User: How can a small binder suit a surface that mixes exposed aromatic rings, positive charges and polar loops? My target is a flavin reductase like domain-containing protein from Bacillota.

Target sequence: MTFKAVRINILDMNPFTKIGKEWLLITAGTADNCNTMTASWGGLGFLWNRNVATVYIRPQRYTKTFVDATDTFTLSFFGRDFRKELTYLGHTSGRDIDKIAKAGLTPHNFEDTVGFEEAEMVFVMKKLYQAPIDPEKFLDAQIAEHYPEKDYHDMYIAEIVKVYVKEN

Starting 64-residue minibinder: SIFSIYTEEELKEFHEIQKELAKDEGYKDAEEYAKALKEKKGIIFEVLELSDGKYYLLFANQFN

In silico complex, binder last:
């Protein structure tokens, strides 16, 4: 249950599987008033001399209102035992905080923001850049197939300011 | 392609989770639940026959 802050350079993770196959929760707010969504798209990088992650949020996601209202948010990564919960949270609207309780997850303070006790790893993020994906910039026509409703994601680039890993 | 790429083992595992969630949410089966997700959330899926001759769900934009 206890989390330990670690230096990011000791992480040994493959983002193509950790994000694309194992997924993550994007969470923002406070332990008393938060919202979350499941994401399987994103990136890890080094930009502006900072360790960064990228996340993508469609304009209609309830979680977006929480992310946009604060300077910080978290990315929570889980073990395989939480596949059902992450699937449920990705299917269900975040307009009702009941979905977090229904999934059996416990909000947990990380710095000035919120993640989950059940996560195996939590990144504390500070926003650096936010812009909508511009469809006029698509260089591969197939990309537009992801947007039949023209609900283009905002791209967020955020600094990874702390990494927490669950202790044994 | 707009569809996530899963191995057959992953698709079968995910299908079992969909059946559990369908039951929890009051649907008769995973496909009925998927149809409701499409209508309510715009989540796109296909039905795919795997090498065992059985049918499984493949989702395109389940989360993102």
């Amino acid at each position: 249950m206890t989390f330990k802050a670690v230096r990011i350079n000791i992480l040994d993770m493959n983002p193509f599987t950790k994000i694309g196959k194992e997924w993550l929760l994007i969470t923002a707010g406070t332990a008393d008033n938060c919202n979350t969504m499941t994401a399987s798209w994103g990136g890890l990088g080094f930009l502006w001399n900072r360790n960064v992650a990228t996340v993508y949020i469609r304009p209609q996601r309830y979680t977006k209102t929480f992310v946009d209202a604060t300077d910080t948010f978290t990315l929570s990564f889980f073990g395989r035992d939480f596949r059902k919960e992450l699937t449920y949270l990705g299917h269900t609207s975040g307009r009702d905080i009941d979905k977090i309780a229904k999934a059996g997850l416990t909000p947990h303070n990380f710095e000035d923001t919120v993640g989950f006790e059940e996560a195996e790893m939590v990144f504390v993020m500070k926003k650096l850049y936010q812009a909508p994906i511009d469809p006029e910039k698509f260089l591969d026509a197939q990309i537009a197939e992801h947007y039949p409703e023209k609900d283009y994601h905002d791209m967020y680039i955020a600094e990874i300011v702390k990494v927490y890993v669950k202790e044994n | 392609s707009i569809f996530s790429i899963y191995t057959e083992e992953e698709l079968k595992e995910f299908h079992e989770i969909q059946k559990e969630l369908a039951k929890d949410e009051g649907y008769k089966d995973a496909e009925e639940y998927a149809k409701a997700l499409k209508e309510k959330k715009g989540i796109i899926f296909e039905v795919l026959e795997l090498s065992d001759g059985k049918y499984y769900l493949l989702f395109a934009n389940q989360f993102n």

Reply: It has to cover greasy patches while giving partners to the polar groups it shields from water. All structures and binding changes here are computed by a model that assesses predicted interfaces; none is measured. Mutations are always in the binder, and the partners they touch are target residues.

User: What does I2Y/N64W do?

Reply: Binder Ile2 rests against Glu145 and His146, while the terminal Asn64 hydrogen-bonds to Ser40, Trp41, Arg58 and Arg61. The variant ranks lower. Tyr2 keeps only His146, and Trp64 trades most of those bonds for packing on Thr38, Ala39 and Gly90, probably a poor exchange.

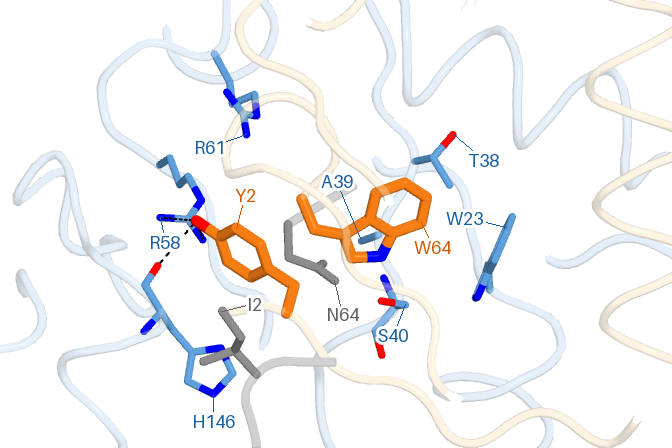
N64W and I2Y with target residues including Ser40, Arg58 and His146; old side chains are gray, new ones orange and target residues blue. Only one of the repeated predictions is pictured each time, with dashes for its possible hydrogen bonds; some don't hold up in repeat predictions, and the text doesn't count them.

User: And E10W/K41N?

Reply: Glu10, in the binder's first helix, forms a salt bridge with Lys21; Lys41, in its second, grazes His91, Thr92 and Ser93. The ranking is about level, so the starting design stays. Trp10 lies against Trp23 and Arg83, and Asn41 bonds to the His91 backbone, perhaps offsetting the lost bridge.

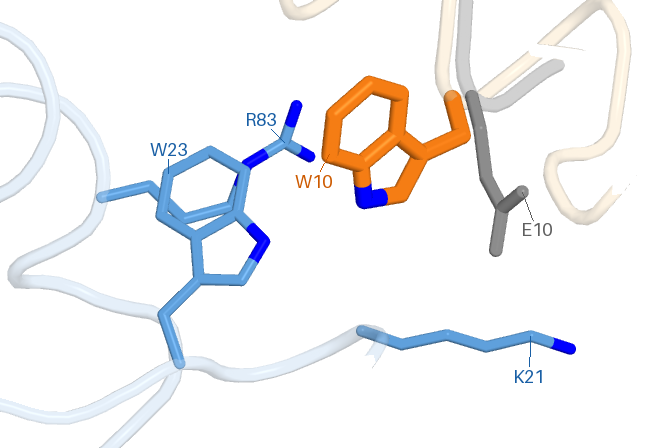
E10W with target Lys21, Trp23 and Arg83.

User: What about F63Y?

Reply: Phe63, in the binder's tail, nestles among Trp23, Thr38, Thr87 and Gly90. The modelled interaction gets weaker. The binder shifts and Tyr63 only skims Gln60 and Arg95, suggesting that the original niche accommodates a hydroxyl poorly.

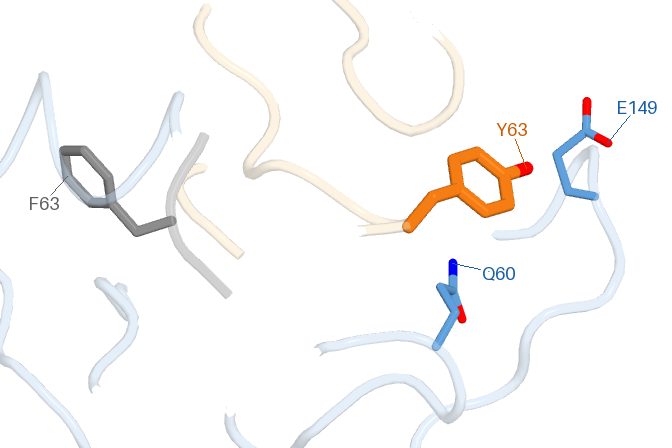
F63Y with target Gln60 and Glu149, the old binder overlaid on the new pose.

User: How does I2F/Y33F fare?

Reply: Binder Ile2 touches Glu145 and His146, and Tyr33, in the second helix, hydrogen-bonds to His91. This pair ranks lower. Neither phenylalanine holds a steady contact, so either loss could be responsible.

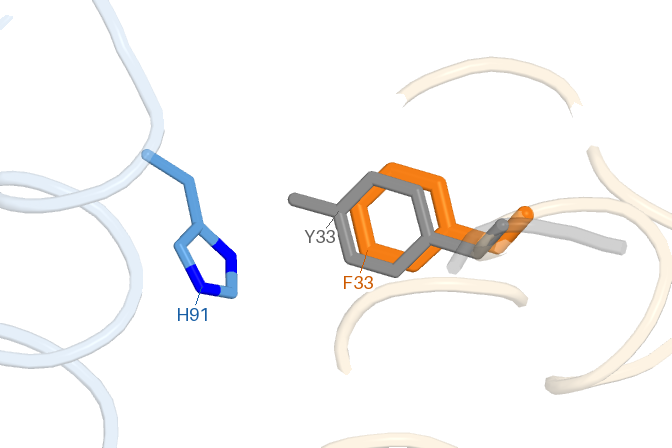
Y33F with target His91.

User: And F63N?

Reply: This replaces the ring lying against target Trp23, Thr38, Thr87 and Gly90, and the modelled interaction weakens. In a shifted pose, Asn63 meets Trp41 and makes backbone bonds to Arg58 and His153, which apparently cannot replace the ring's packing.

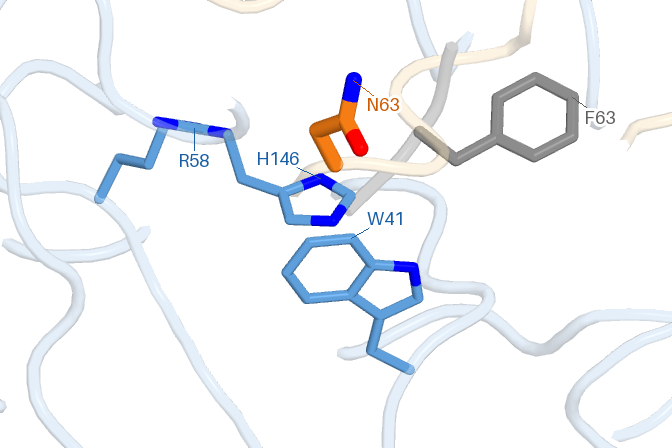
F63N with target Trp41, Arg58 and His146, the old binder overlaid on the new pose.

User: What happens with F14V/L37A?

Reply: Phe14, in the binder's first helix, leans on Trp23, and Leu37, in its second, on His91. The variant ranks far lower. No reliable pose emerges, so contacts cannot explain the drop.

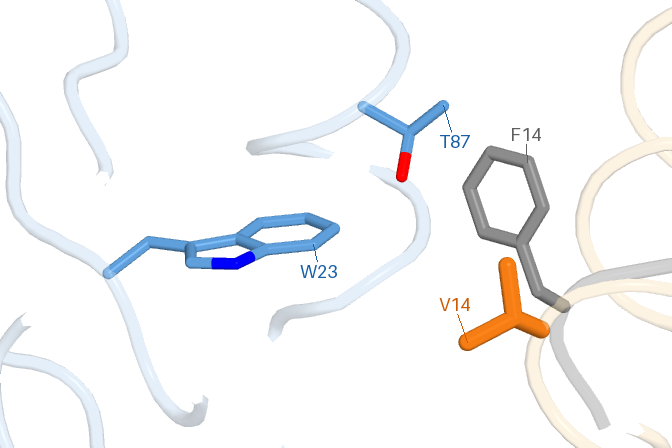
F14V with target Trp23 and Thr87.

User: And F63Y/N64V?

Reply: These replace the tail's ring beside target Trp23 and its amide bonded to Ser40 and Trp41. The modelled interaction is weaker. The pose moves, with the Tyr63 backbone bonding to Ser93 and Arg95 and Val64 touching His91. The tail seems to lose its seat.

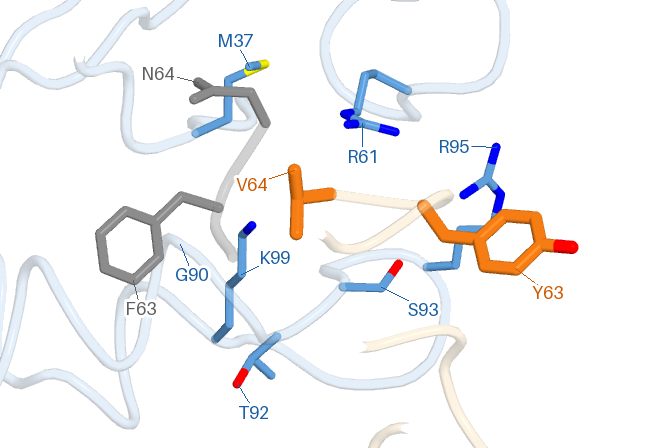
N64V and F63Y near target Gly90, Ser93 and Arg95, the old binder overlaid on the new pose.

User: What about F14Q/K41R?

Reply: Binder Phe14 touches Trp23, while Lys41 only brushes His91 through Ser93. The variant ranks higher and becomes the working design. Gln14 hydrogen-bonds to Arg83 and Thr87, and Arg41 settles against Ser93. Both plausibly suit these polar partners, though their contributions cannot be separated.

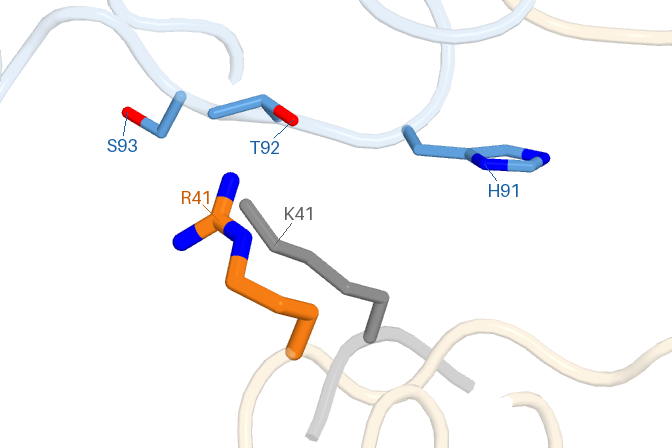
K41R with target His91, Thr92 and Ser93.

User: From there, what does F59Q do?

Reply: Phe59, in a binder loop, now rests on Trp23. With glutamine the modelled interaction gets stronger, and the mutation is kept. Gln59 hydrogen-bonds to His91, which may be worth more than the ring contact.

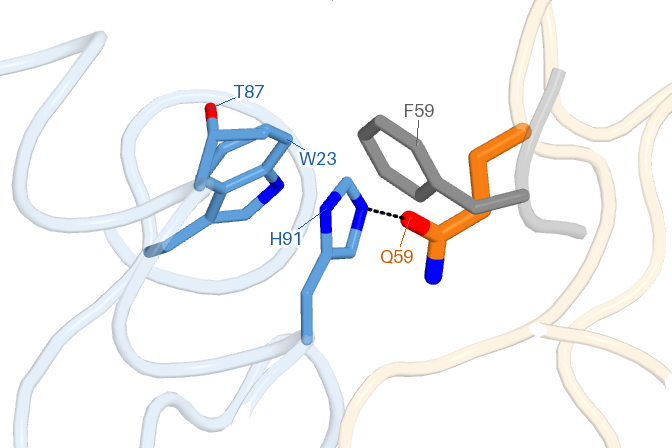
F59Q with target Trp23, Thr87 and His91.

User: And Y6F/F63Q?

Reply: Binder loop residue Tyr6 touches Lys21 and bonds to Trp23 and the Gly20 backbone; Phe63 sits against Trp23, Thr38 and Gly90. The result ranks much lower. Phe6 keeps only Lys21, Gln63 contacts Gly90 and Arg61 in a shifted pose, and binder Asn64 loses its bonds to Ser40 and Trp41. Two anchors probably suffer together.

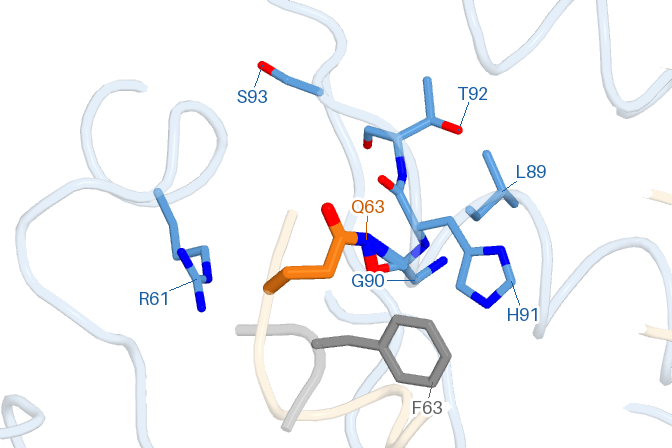
F63Q near target Arg61, Gly90 and His91, the old binder overlaid on the new pose.

User: How about D24M?

Reply: Asp24, in the binder's first helix, pairs with Lys84. The modelled interaction gets weaker. Met24 merely grazes Lys102, and losing a salt bridge on this positive patch is the likely cost.

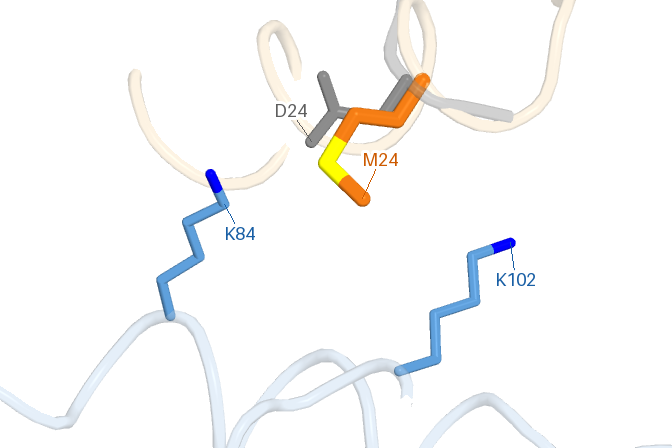
D24M with target Lys84 and Lys102.

User: And Q14A/R41P?

Reply: Binder Gln14 bonds to Arg83 and Thr87; Arg41 touches Ser93 and bonds to the His91 backbone. This variant ranks far lower. Ala14 has no steady partner, and Pro41 scarcely reaches Gln60 and Arg61. Besides removing contacts, proline may distort the second helix.

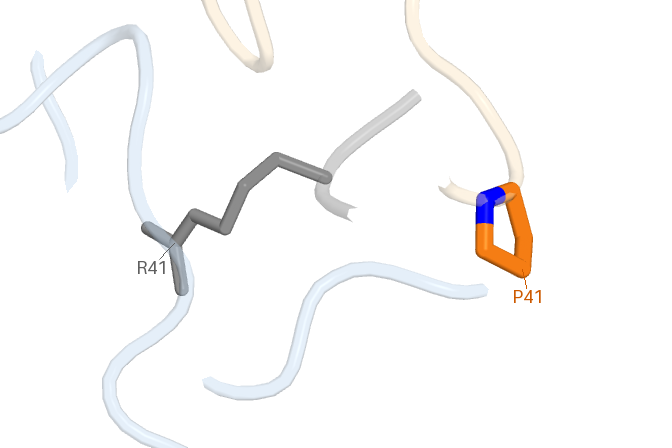
R41P, the old binder overlaid on the new pose, with no target residue close enough to draw.

User: What does Q14F/R41K do?

Reply: It restores the starting residues where the binder meets Arg83, Thr87, His91 and Ser93. The modelled interaction becomes much weaker. Phe14 lies against Trp23 and Arg83, and Lys41 makes only glancing contact, suggesting that packing does not replace the pair's hydrogen bonds.

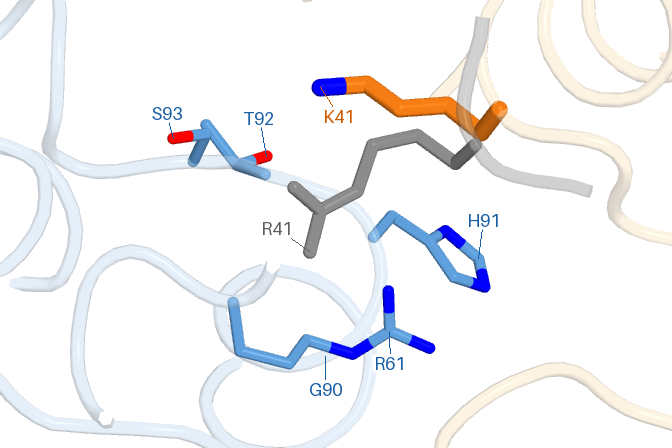
R41K near target Arg61, His91 and Ser93.

User: And H15Y/Y33H?

Reply: His15, in the binder's first helix, has no steady partner, while Tyr33 bonds to His91. The pair ranks higher and joins the working design. Tyr15 also lacks a partner, and His33 only brushes His91. Binder Tyr6 gains a bond to Arg83, but contacts at the mutated positions do not explain the gain.

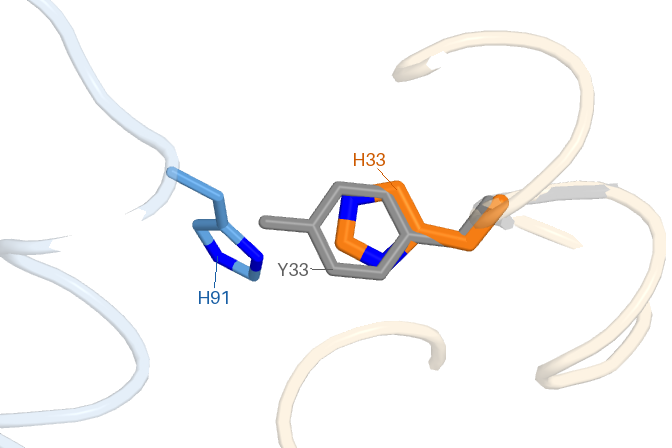
Y33H with target His91.

User: What about H33T/N64Y?

Reply: Binder His33 skims His91, whereas Asn64 bonds to the backbones of Ser40, Trp41 and Tyr56. The ranking is far lower. Thr33 has no steady contact, and Tyr64 lies against Met37 and His153 instead. Losing the asparagine's network is the likelier cause, though it is not isolated.

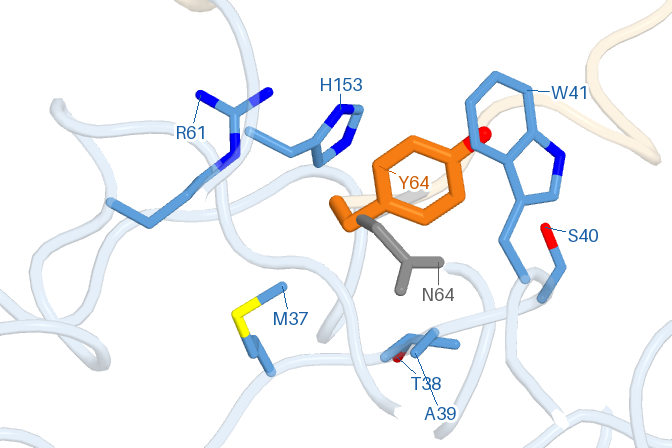
N64Y near target Met37, Ser40, Trp41 and His153.

User: And Q14H alone?

Reply: Binder Gln14 bridges Arg83 and Thr87. With histidine, the modelled interaction weakens. His14 keeps a bond to Arg83 but not Thr87, suggesting that a flexible amide serves both partners better than a ring.

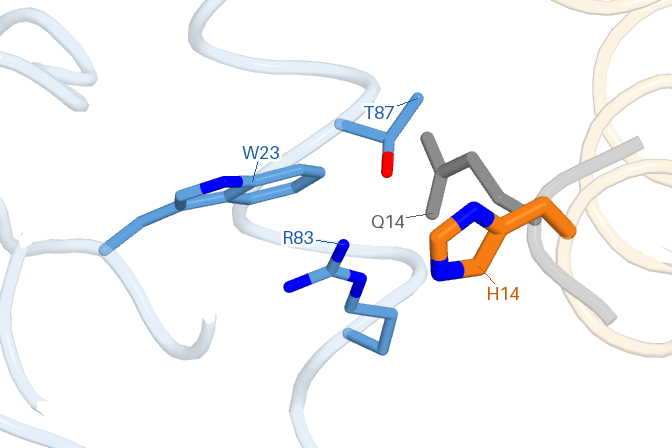
Q14H with target Trp23, Arg83 and Thr87.

User: How does Q14L/Q62Y fare?

Reply: Binder Gln14 bonds to Arg83 and Thr87, and Gln62, in the tail, rests on Trp41. This one ranks much lower. Leu14 touches Trp23 and Arg83 without hydrogen bonds, while Tyr62 leaves Trp41 and hardly reaches Trp23. Both losses may contribute.

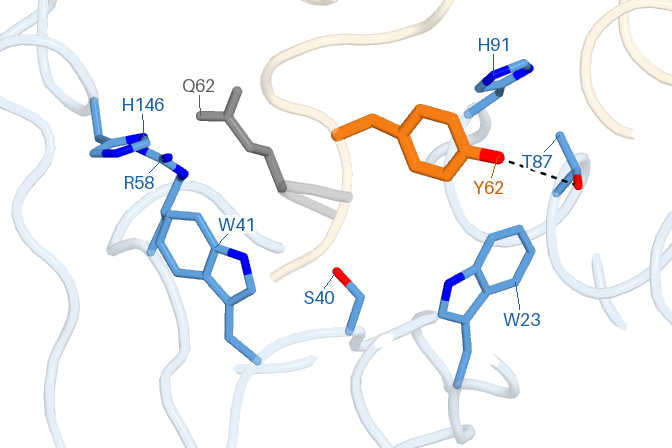
Q62Y with target residues including Trp23 and Trp41.

User: And L21T/I44E?

Reply: Leu21, in the binder's first helix, fits against Lys84, Thr87 and Tyr88; its loop residue Ile44 has no steady partner. The modelled interaction gets weaker. Thr21 makes only faint contacts and Glu44 no steady ones, so the shorter threonine probably leaves this patch underfilled.

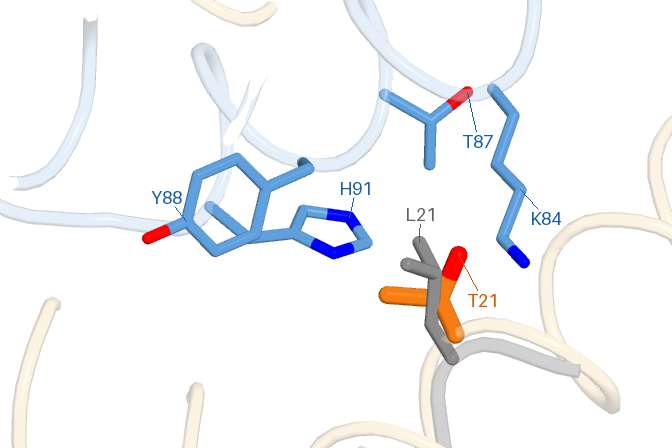
L21T with target Lys84, Thr87, Tyr88 and His91.

User: Which design is best overall, and what does this target want?

Reply: The working design carrying F14Q/H15Y/Y33H/K41R/F59Q ranks far higher than the start, with a confidently predicted interface.

Its sequence: SIFSIYTEEELKEQYEIQKELAKDEGYKDAEEHAKALKEKRGIIFEVLELSDGKYYLLQANQFN

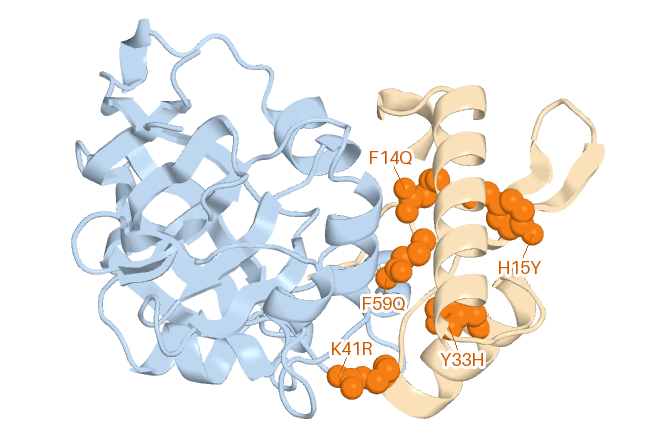
The final complex, with the target pale blue, the binder pale orange and side chains that differ from the start as orange spheres.

The predictions favor a binder tail with phenylalanine at 63, against target Trp23, Thr38 and Gly90, and asparagine at 64, bonding to the backbone around Ser40. Along the first helix, they favor glutamine at 14 for Arg83 and Thr87, aliphatic bulk at 21 for Thr87 and Tyr88, and an acid at 24 for Lys84. Binder Ile17 adds packing, Glu10, Glu20 and Glu25 pair with target lysines, and Tyr6 supplies hydrogen bonds.

Elsewhere, binder Leu37 and Ile43 cover His91, and Arg41 meets Ser93, though arginine's benefit is seen only alongside Gln14. Glutamine is preferred to phenylalanine at 59, even though its bond to His91 is not among the final contacts.

The predictions disfavor polar replacements at 63, bulky or greasy ones at 64, removing the charge at 24, and giving up the paired hydrogen bonds at 14. Evidence is clearest at 14, 24, 59 and 63, where single mutations isolate the effect.